Reshaping a minibinder for a bacterial sugar transport protein

The target is the B component of the mannitol/fructose-specific enzyme II from the bacterial PTS system.

Target sequence: MDKKRIKILAVCGMGLGSSLVLKMTIEKALKELGLEGDVQTADIVTAKGAGLDVDVIITSKELAEQLGEVKVPIVTVKNYVNVKEFVEGLKRVLNL

Starting binder, 86 residues: SNNVSIEDLVREANELAREVEELERKHPDSEIVKALKLVVADAKAAIRKAKNADDEEELEISKRKLKSAIDLLKEVIAEARKELDN

Predicted starting complex, target first:
Amino acid sequence: MDKKRIKILAVCGMGLGSSLVLKMTIEKALKELGLEGDVQTADIVTAKGAGLDVDVIITSKELAEQLGEVKVPIVTVKNYVNVKEFVEGLKRVLNL
Amino acid sequence: SNNVSIEDLVREANELAREVEELERKHPDSEIVKALKLVVADAKAAIRKAKNADDEEELEISKRKLKSAIDLLKEVIAEARKELDN
């Protein structure tokens, strides 16, 4: 029973374009890691207002600062298409 | 430094949008091109908000969003060319 799906919240600046890019790159990273996951996207307002029933948040450093302290690990990325950043961040927070 | 004009940002966004149009023409069904079109739309929305800004705070927010969209366009265009152009 160790094949639990990983719930990931991608917190995006404000646009559908950035949301889709993040989602695509996260899905590539999950595939590279051999993990199954569900990727949701949200803007900063929605992310701050919602109960965070996810395993990981992935976002930019700027948006991570705006989120403040949360009980969920945050992976920050600089380049939204650099799969290595996502893989390395997920390994760190998931203890892989 | 901190003096990037809205006019310079708009010019740069328009140049990148033309690159995305070229990529779309060559690869109309590509998923990464689909994402690029949406980022172009994000940039255009930021331009409209900057033009309609009623105060300096809203203008600054719109400029940051536009700059972020420009930076993202550059990154995703580079990735698209690697995936799609030989």
């Amino acid at each position: 029973m160790d094949k639990k799906r990983i719930k990931i919240l991608a917190v995006c600046g404000m646009g559908l374009g950035s949301s889709l890019v993040l989602k695509m790159t996260i899905e590539k990273a999950l595939k590279e890691l051999g993990l199954e996951g569900d990727v949701q996207t949200a803007d900063i307002v929605t992310a701050k207002g919602a109960g965070l029933d996810v395993d990981v948040i992935i976002t930019s450093k700027e948006l991570a600062e705006q989120l403040g302290e949360v009980k969920v690990p945050i992976v920050t990325v600089k380049n939204y298409v650099n799969v290595k950043e996502f893989v390395e961040g997920l390994k760190r927070v998931l203890n892989l | 430094s901190n003096n990037v004009s809205i006019e310079d940002l708009v010019r740069e966004a328009n140049e990148l949008a033309r690159e995305v149009e070229e990529l779309e023409r060559k690869h109309p069904d590509s998923e990464i091109v689909k994402a690029l079109k949406l980022v172009v739309a994000d940039a255009k929305a930021a331009i409209r908000k900057a033009k309609n800004a009623d105060d300096e705070e809203e203008l600054e927010i719109s400029k940051r969003k536009l700059k972020s969209a420009i930076d993202l366009l550059k990154e995703v265009i580079a990735e698209a060319r690697k995936e799609l152009d030989n």

Every structure and outcome here is computed rather than measured.

If we introduce Glu31→Asp + Ala35→Met, should we expect the binder to improve? Result: No, expect a decline. On helix 2, Met35 reaches the target's Val21, Met24 and Val81, leaving Ala35's partner, Leu20. Asp31 only grazes target Lys28. The binder's Asp42 loses its hydrogen bond to the backbone of target Leu16, which may outweigh the new hydrophobic contact.

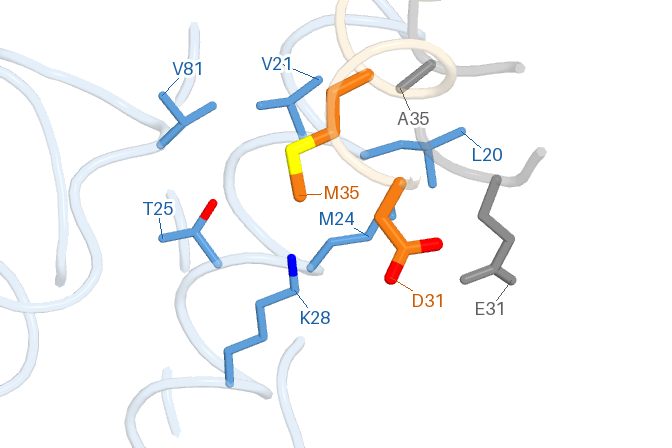
Ala35→Met and Glu31→Asp near target Leu20, Val21, Met24 and Lys28, with old side chains gray, new ones orange and target residues blue. Dashes in these pictures mark polar contacts in a single prediction; the discussion ignores those that don't recur across predictions.

Does Glu31→Tyr + Lys65→Glu + Glu75→Ile strengthen, weaken or preserve predicted binding? Result: It weakens it. Tyr31 lies against the target's Met24, Lys28 and Val81 and hydrogen-bonds to Thr25. On helix 3, Ile75 adds target Lys78, while position 65 stays marginal. But the binder's Ala35, Val39 and Leu72 lose their original partners Leu20, Gly17 and Ser18, suggesting a less favorable seating.

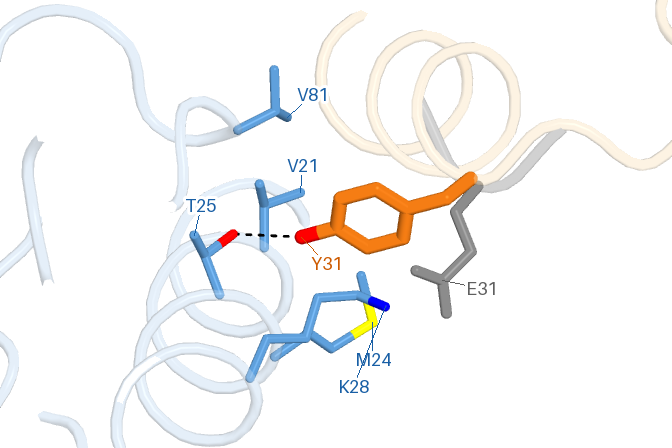
Glu31→Tyr near target Met24, Thr25, Lys28 and Val81, with the old binder laid onto the new pose.

Can the Glu21→Lys + Ala69→Thr variant out-bind the running best in the prediction? Result: Yes, it can. Position 21, on helix 1, makes no steady target contact either way. Thr69 now brushes target Met14, and the binder's Lys65 gains a hydrogen bond to the backbone of target Gly13. These modest gains may help, and both changes carry forward.

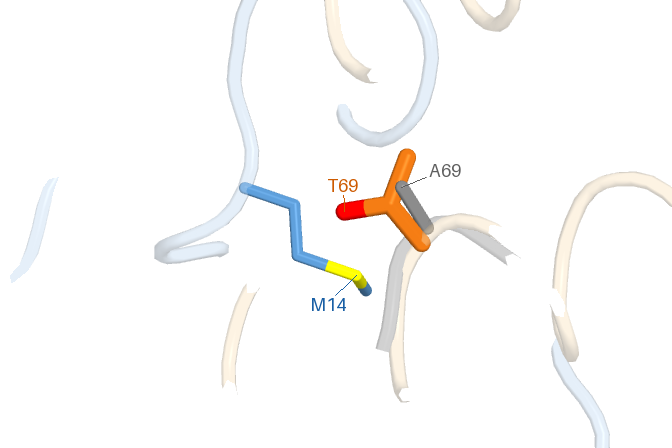
Ala69→Thr beside target Met14.

Is Glu31→Trp + Glu75→Asn + Val76→Leu a predicted upgrade? Result: No, a large downgrade. Trp31 reaches the target's Lys28, Val81 and Val83, and Asn75 remains peripheral. Leu76 keeps target Val81 but gives up Val21. The binder's Asp42 again loses its bond to target Leu16, so the added bulk may be displacing useful contacts.

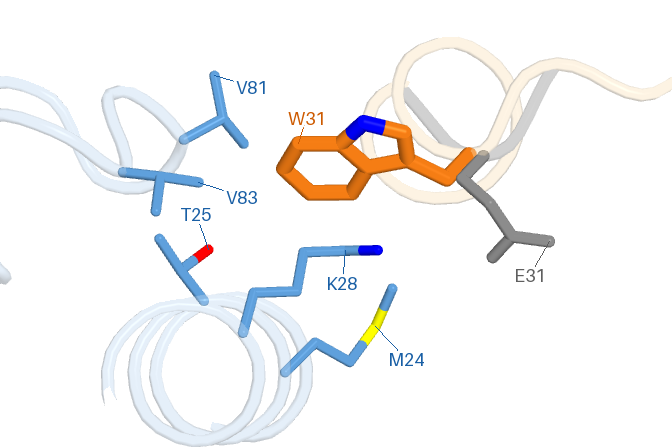
Glu31→Trp near target Lys28, Val81 and Val83, with the old binder laid onto the new pose.

Does Ala35→Met + Glu75→Ser + Glu79→Met compromise predicted binding relative to the running best? Result: No, it roughly matches it. Met35 trades target Leu20 for Val21 and Met24, the binder's Met79 adds Met24 to its Val81 contact, and Ser75 hardly engages. The binder's Val76 loses target Val81, so gains and losses may cancel. None of these changes is kept.

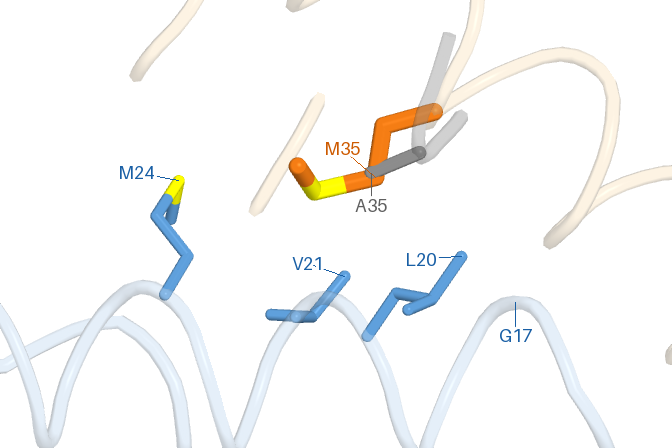
Ala35→Met near target Leu20, Val21 and Met24.

If the Leu72→Arg + Val76→Ile variant were made, would it lose grip on the target? Result: Yes, its modelled grip would loosen sharply. Ile76 keeps valine's partners, target Val21 and Val81. Arg72 holds target Tyr80 but loses Ser18, and the binder's Lys65 loses its backbone bond. A long, charged side chain plausibly suits this spot less than leucine does.

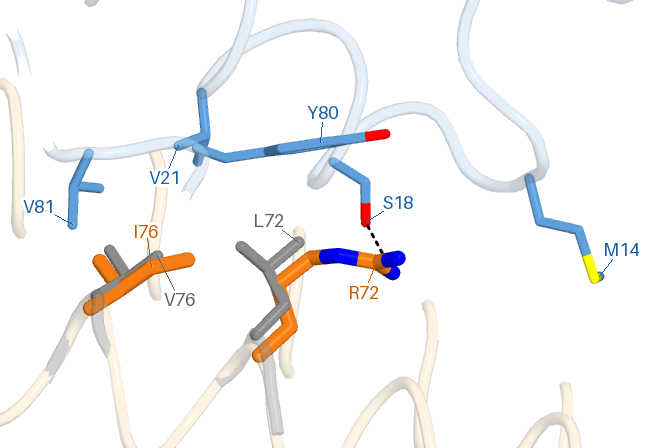
Leu72→Arg and Val76→Ile near target Ser18, Val21, Tyr80 and Val81.

Should we expect an improvement from Glu31→Ile + Glu79→Ile? Result: No, expect a steep decline. Ile31 meets target Met24 more fully than glutamate does, and the binder's Ile79 retains target Val81. The contacts don't explain the drop.

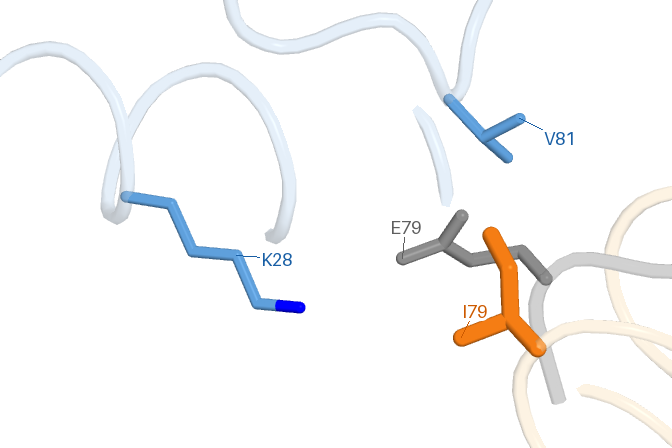
Glu79→Ile near target Lys28 and Val81.

What is the best estimate for binding with Leu72→Ala + Glu75→Gln? Result: Much weaker, by this estimate. Gln75 rests against target Asn79 and hydrogen-bonds to the Tyr80 backbone. Ala72, however, contacts target Met14 instead of Ser18 and Tyr80, and the binder's Val76 slips off Val81. Alanine is probably too small to fill leucine's place.

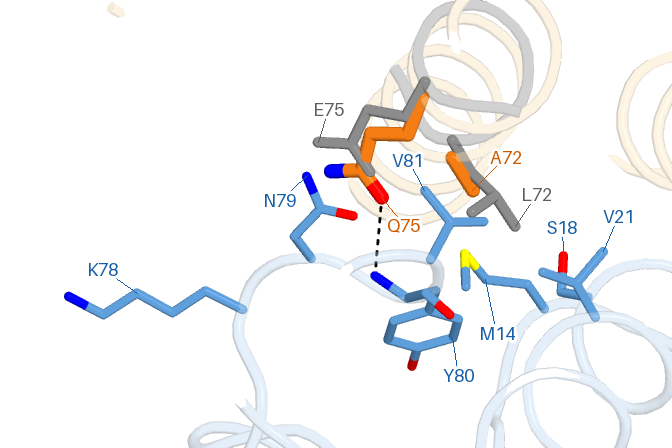
Glu75→Gln and Leu72→Ala near target Met14, Ser18, Asn79 and Tyr80.

Is the Leu72→Arg + Glu75→Met variant expected to out-bind the running best? Result: No, it falls far short. Its placement on the target is too uncertain to read contacts from. Both Arg72 variants fare badly, which suggests that leucine's fit against target Ser18 and Tyr80 matters.

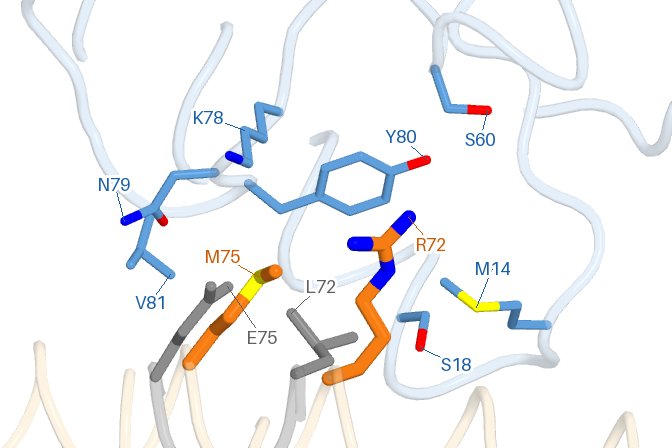
Leu72→Arg and Glu75→Met near target Ser18, Asn79 and Tyr80.

Is Ala35→Glu + Thr69→Ile an upgrade in the prediction? Result: No, a downgrade. Glu35 forms a salt bridge with target Lys28 and trades Leu20 for Val21 and Met24. Ile69 presses closer to target Met14, but the binder's Lys65 loses its bond to Gly13. That loss, or placing a charge beside hydrophobic residues, could be the cost.

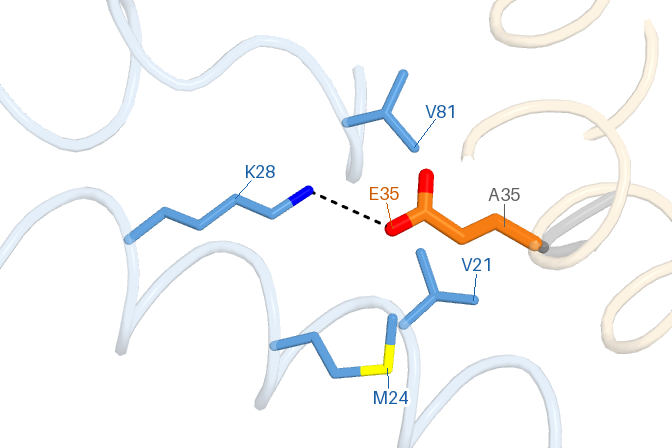
Ala35→Glu near target Val21, Met24 and Lys28, with the old binder laid onto the new pose.

Does Asp42→Ile + Leu72→Trp compromise predicted binding? Result: Yes, severely, and no reliable pose emerges. In the running best, Asp42 hydrogen-bonds to the backbone of the target's Leu16, Gly17 and Ser18. This is the start of a helix, where free backbone NH groups welcome a carboxylate. Isoleucine cannot make those bonds, though the much larger Trp72 may share the blame.

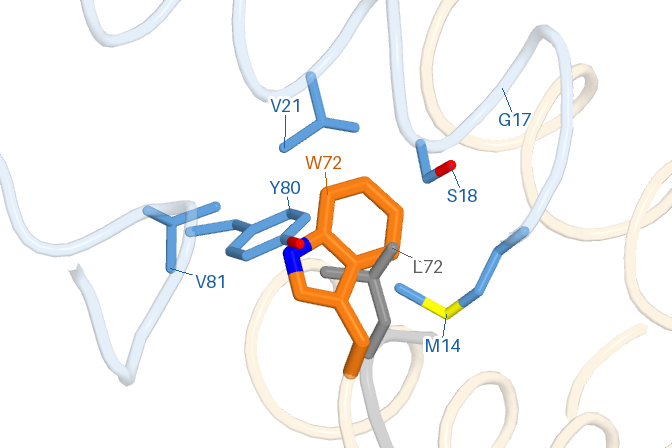
Leu72→Trp near target Ser18, Val21 and Tyr80, with the variant laid onto the earlier design's pose.

Would the Glu31→Arg + Glu75→Lys variant lose grip on the target? Result: No, its predicted grip would tighten. Both glutamates make only glancing contact. Arg31 lies along target Met24 and forms a salt bridge with Glu27, while Lys75 settles against target Asn79. Arginine's long stem and charged tip seem suited to this mixed patch, although neither change is tested alone. Both carry forward.

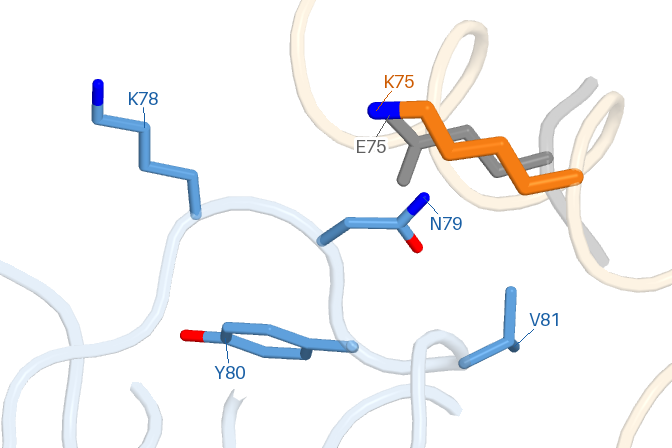
Glu75→Lys near target Lys78, Asn79 and Tyr80.

If we introduce Leu38→Ala + Lys65→Arg, should we expect the binder to improve? Result: No, expect no meaningful change. Ala38 skims the target's Gly17 and Leu20, just as leucine does. Arg65 turns a faint contact with target Gly13 into a backbone hydrogen bond. The binder's Ile32 gains target Met24 while Ala35 loses Leu20, an apparently even trade. The running best stands.

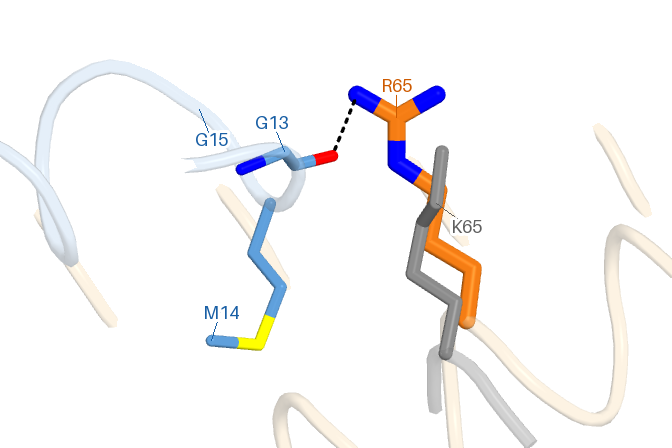
Lys65→Arg near target Gly13, Met14 and Gly15.

Does Arg31→Pro + Leu72→Phe strengthen, weaken or preserve binding? Result: It greatly weakens it, by this estimate. Phe72 adds the target's Met14 and Val21 to leucine's contacts. But Pro31 forfeits the salt bridge to target Glu27 and most of the Met24 contact, and the binder's Lys75 leaves Asn79. Proline may also strain the helix, so phenylalanine's own effect is unclear.

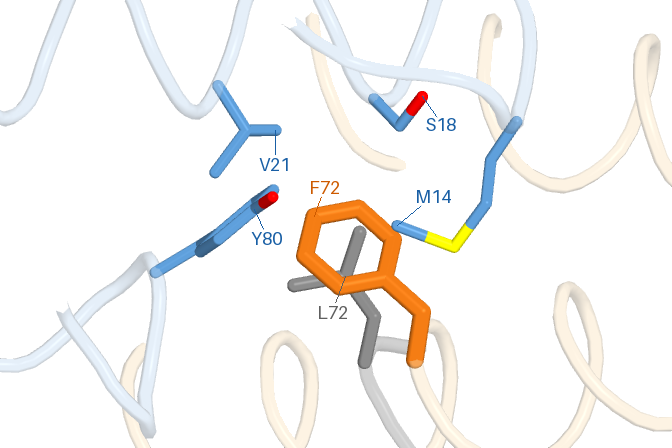
Leu72→Phe among target Met14, Ser18, Val21 and Tyr80.

Can the Thr69→Trp + Lys75→Tyr variant out-bind the running best? Result: No, it is predicted to fall far short. Trp69 leans on target Met14 more than threonine does, and Tyr75 keeps target Asn79. The binder's Asp42 loses its bond to the backbone of target Ser18, but the contacts hardly explain so large a drop.

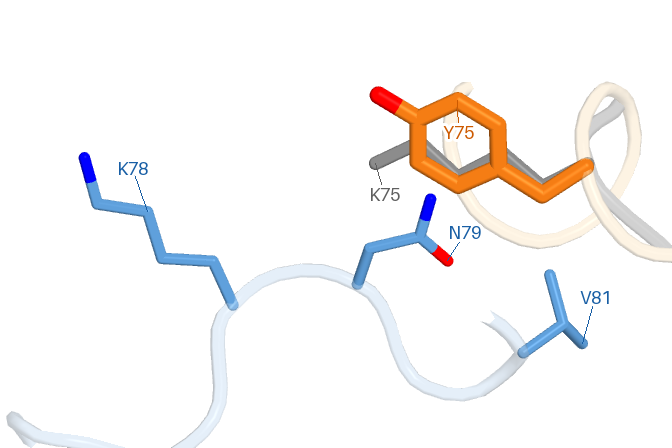
Lys75→Tyr near target Lys78, Asn79 and Val81.

Is Val39→Leu + Ala46→Phe + Arg64→Lys a predicted upgrade? Result: Yes, an upgrade. Leu39 extends valine's contact with target Gly17 to Ser18. Positions 46 and 64 previously have no steady partner, but now Phe46 meets hydrophobic target Met14 and Lys64 forms a salt bridge with Glu62. The binder's Ile32, Lys34 and Leu38 also engage target Met24, Leu20 and Leu16, respectively. The wider interface seems to outweigh Asp42's lost bond to target Ser18, and all three changes are kept.

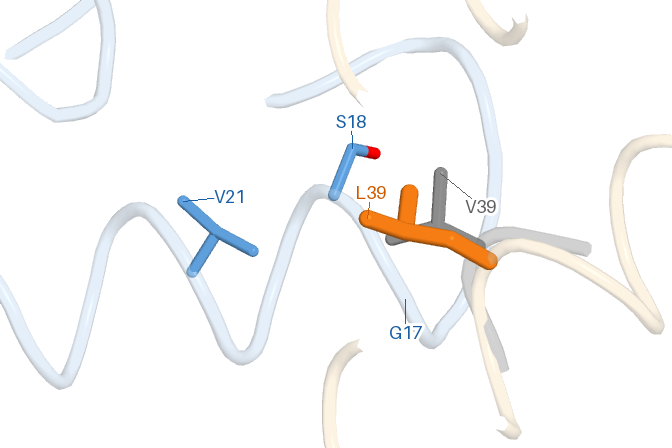
Val39→Leu near target Gly17, Ser18 and Val21.

This last variant is the overall best, with a confidently modelled interface and far better predicted binding than the start. It carries Glu21→Lys + Glu31→Arg + Val39→Leu + Ala46→Phe + Arg64→Lys + Ala69→Thr + Glu75→Lys.

Final binder: SNNVSIEDLVREANELAREVKELERKHPDSRIVKALKLLVADAKAFIRKAKNADDEEELEISKKKLKSTIDLLKKVIAEARKELDN

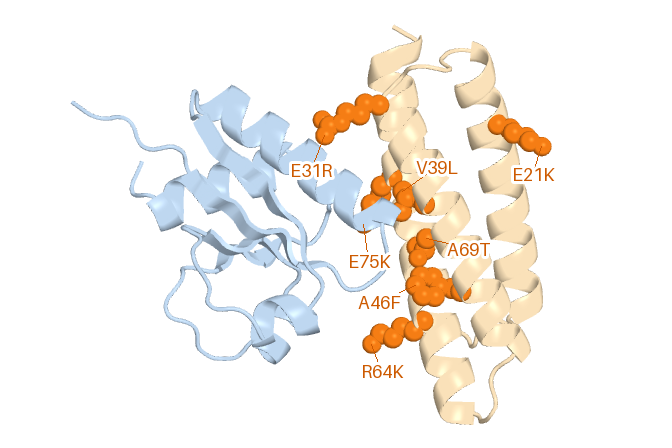
The final complex, with the target pale blue, the binder pale orange and side chains that differ from the start as orange spheres.

So what does this target want? The predictions favor a binder with Asp42 capping the target helix at Leu16 and Gly17, and with medium-sized hydrophobic side chains nearby: Leu72 against target Ser18 and Tyr80, Val76 against Val21 and Val81, and Leu39 against Gly17 and Ser18. Small Ala35 suits target Leu20, and aromatic Phe46 covers Met14. Around the rim, they favor long, charged side chains: the binder's Arg31, Lys64 and Glu83 pair with target Glu27, Glu62 and Lys28, while Lys75 rests on Asn79.

The predictions argue against replacing Leu72, removing Asp42's carboxylate, putting proline or hydrophobic bulk at 31, or enlarging Thr69. Each warning rests on variants with several changes, so it is an inference. Extra contacts alone are a poor guide here, since several variants gain them and still decline.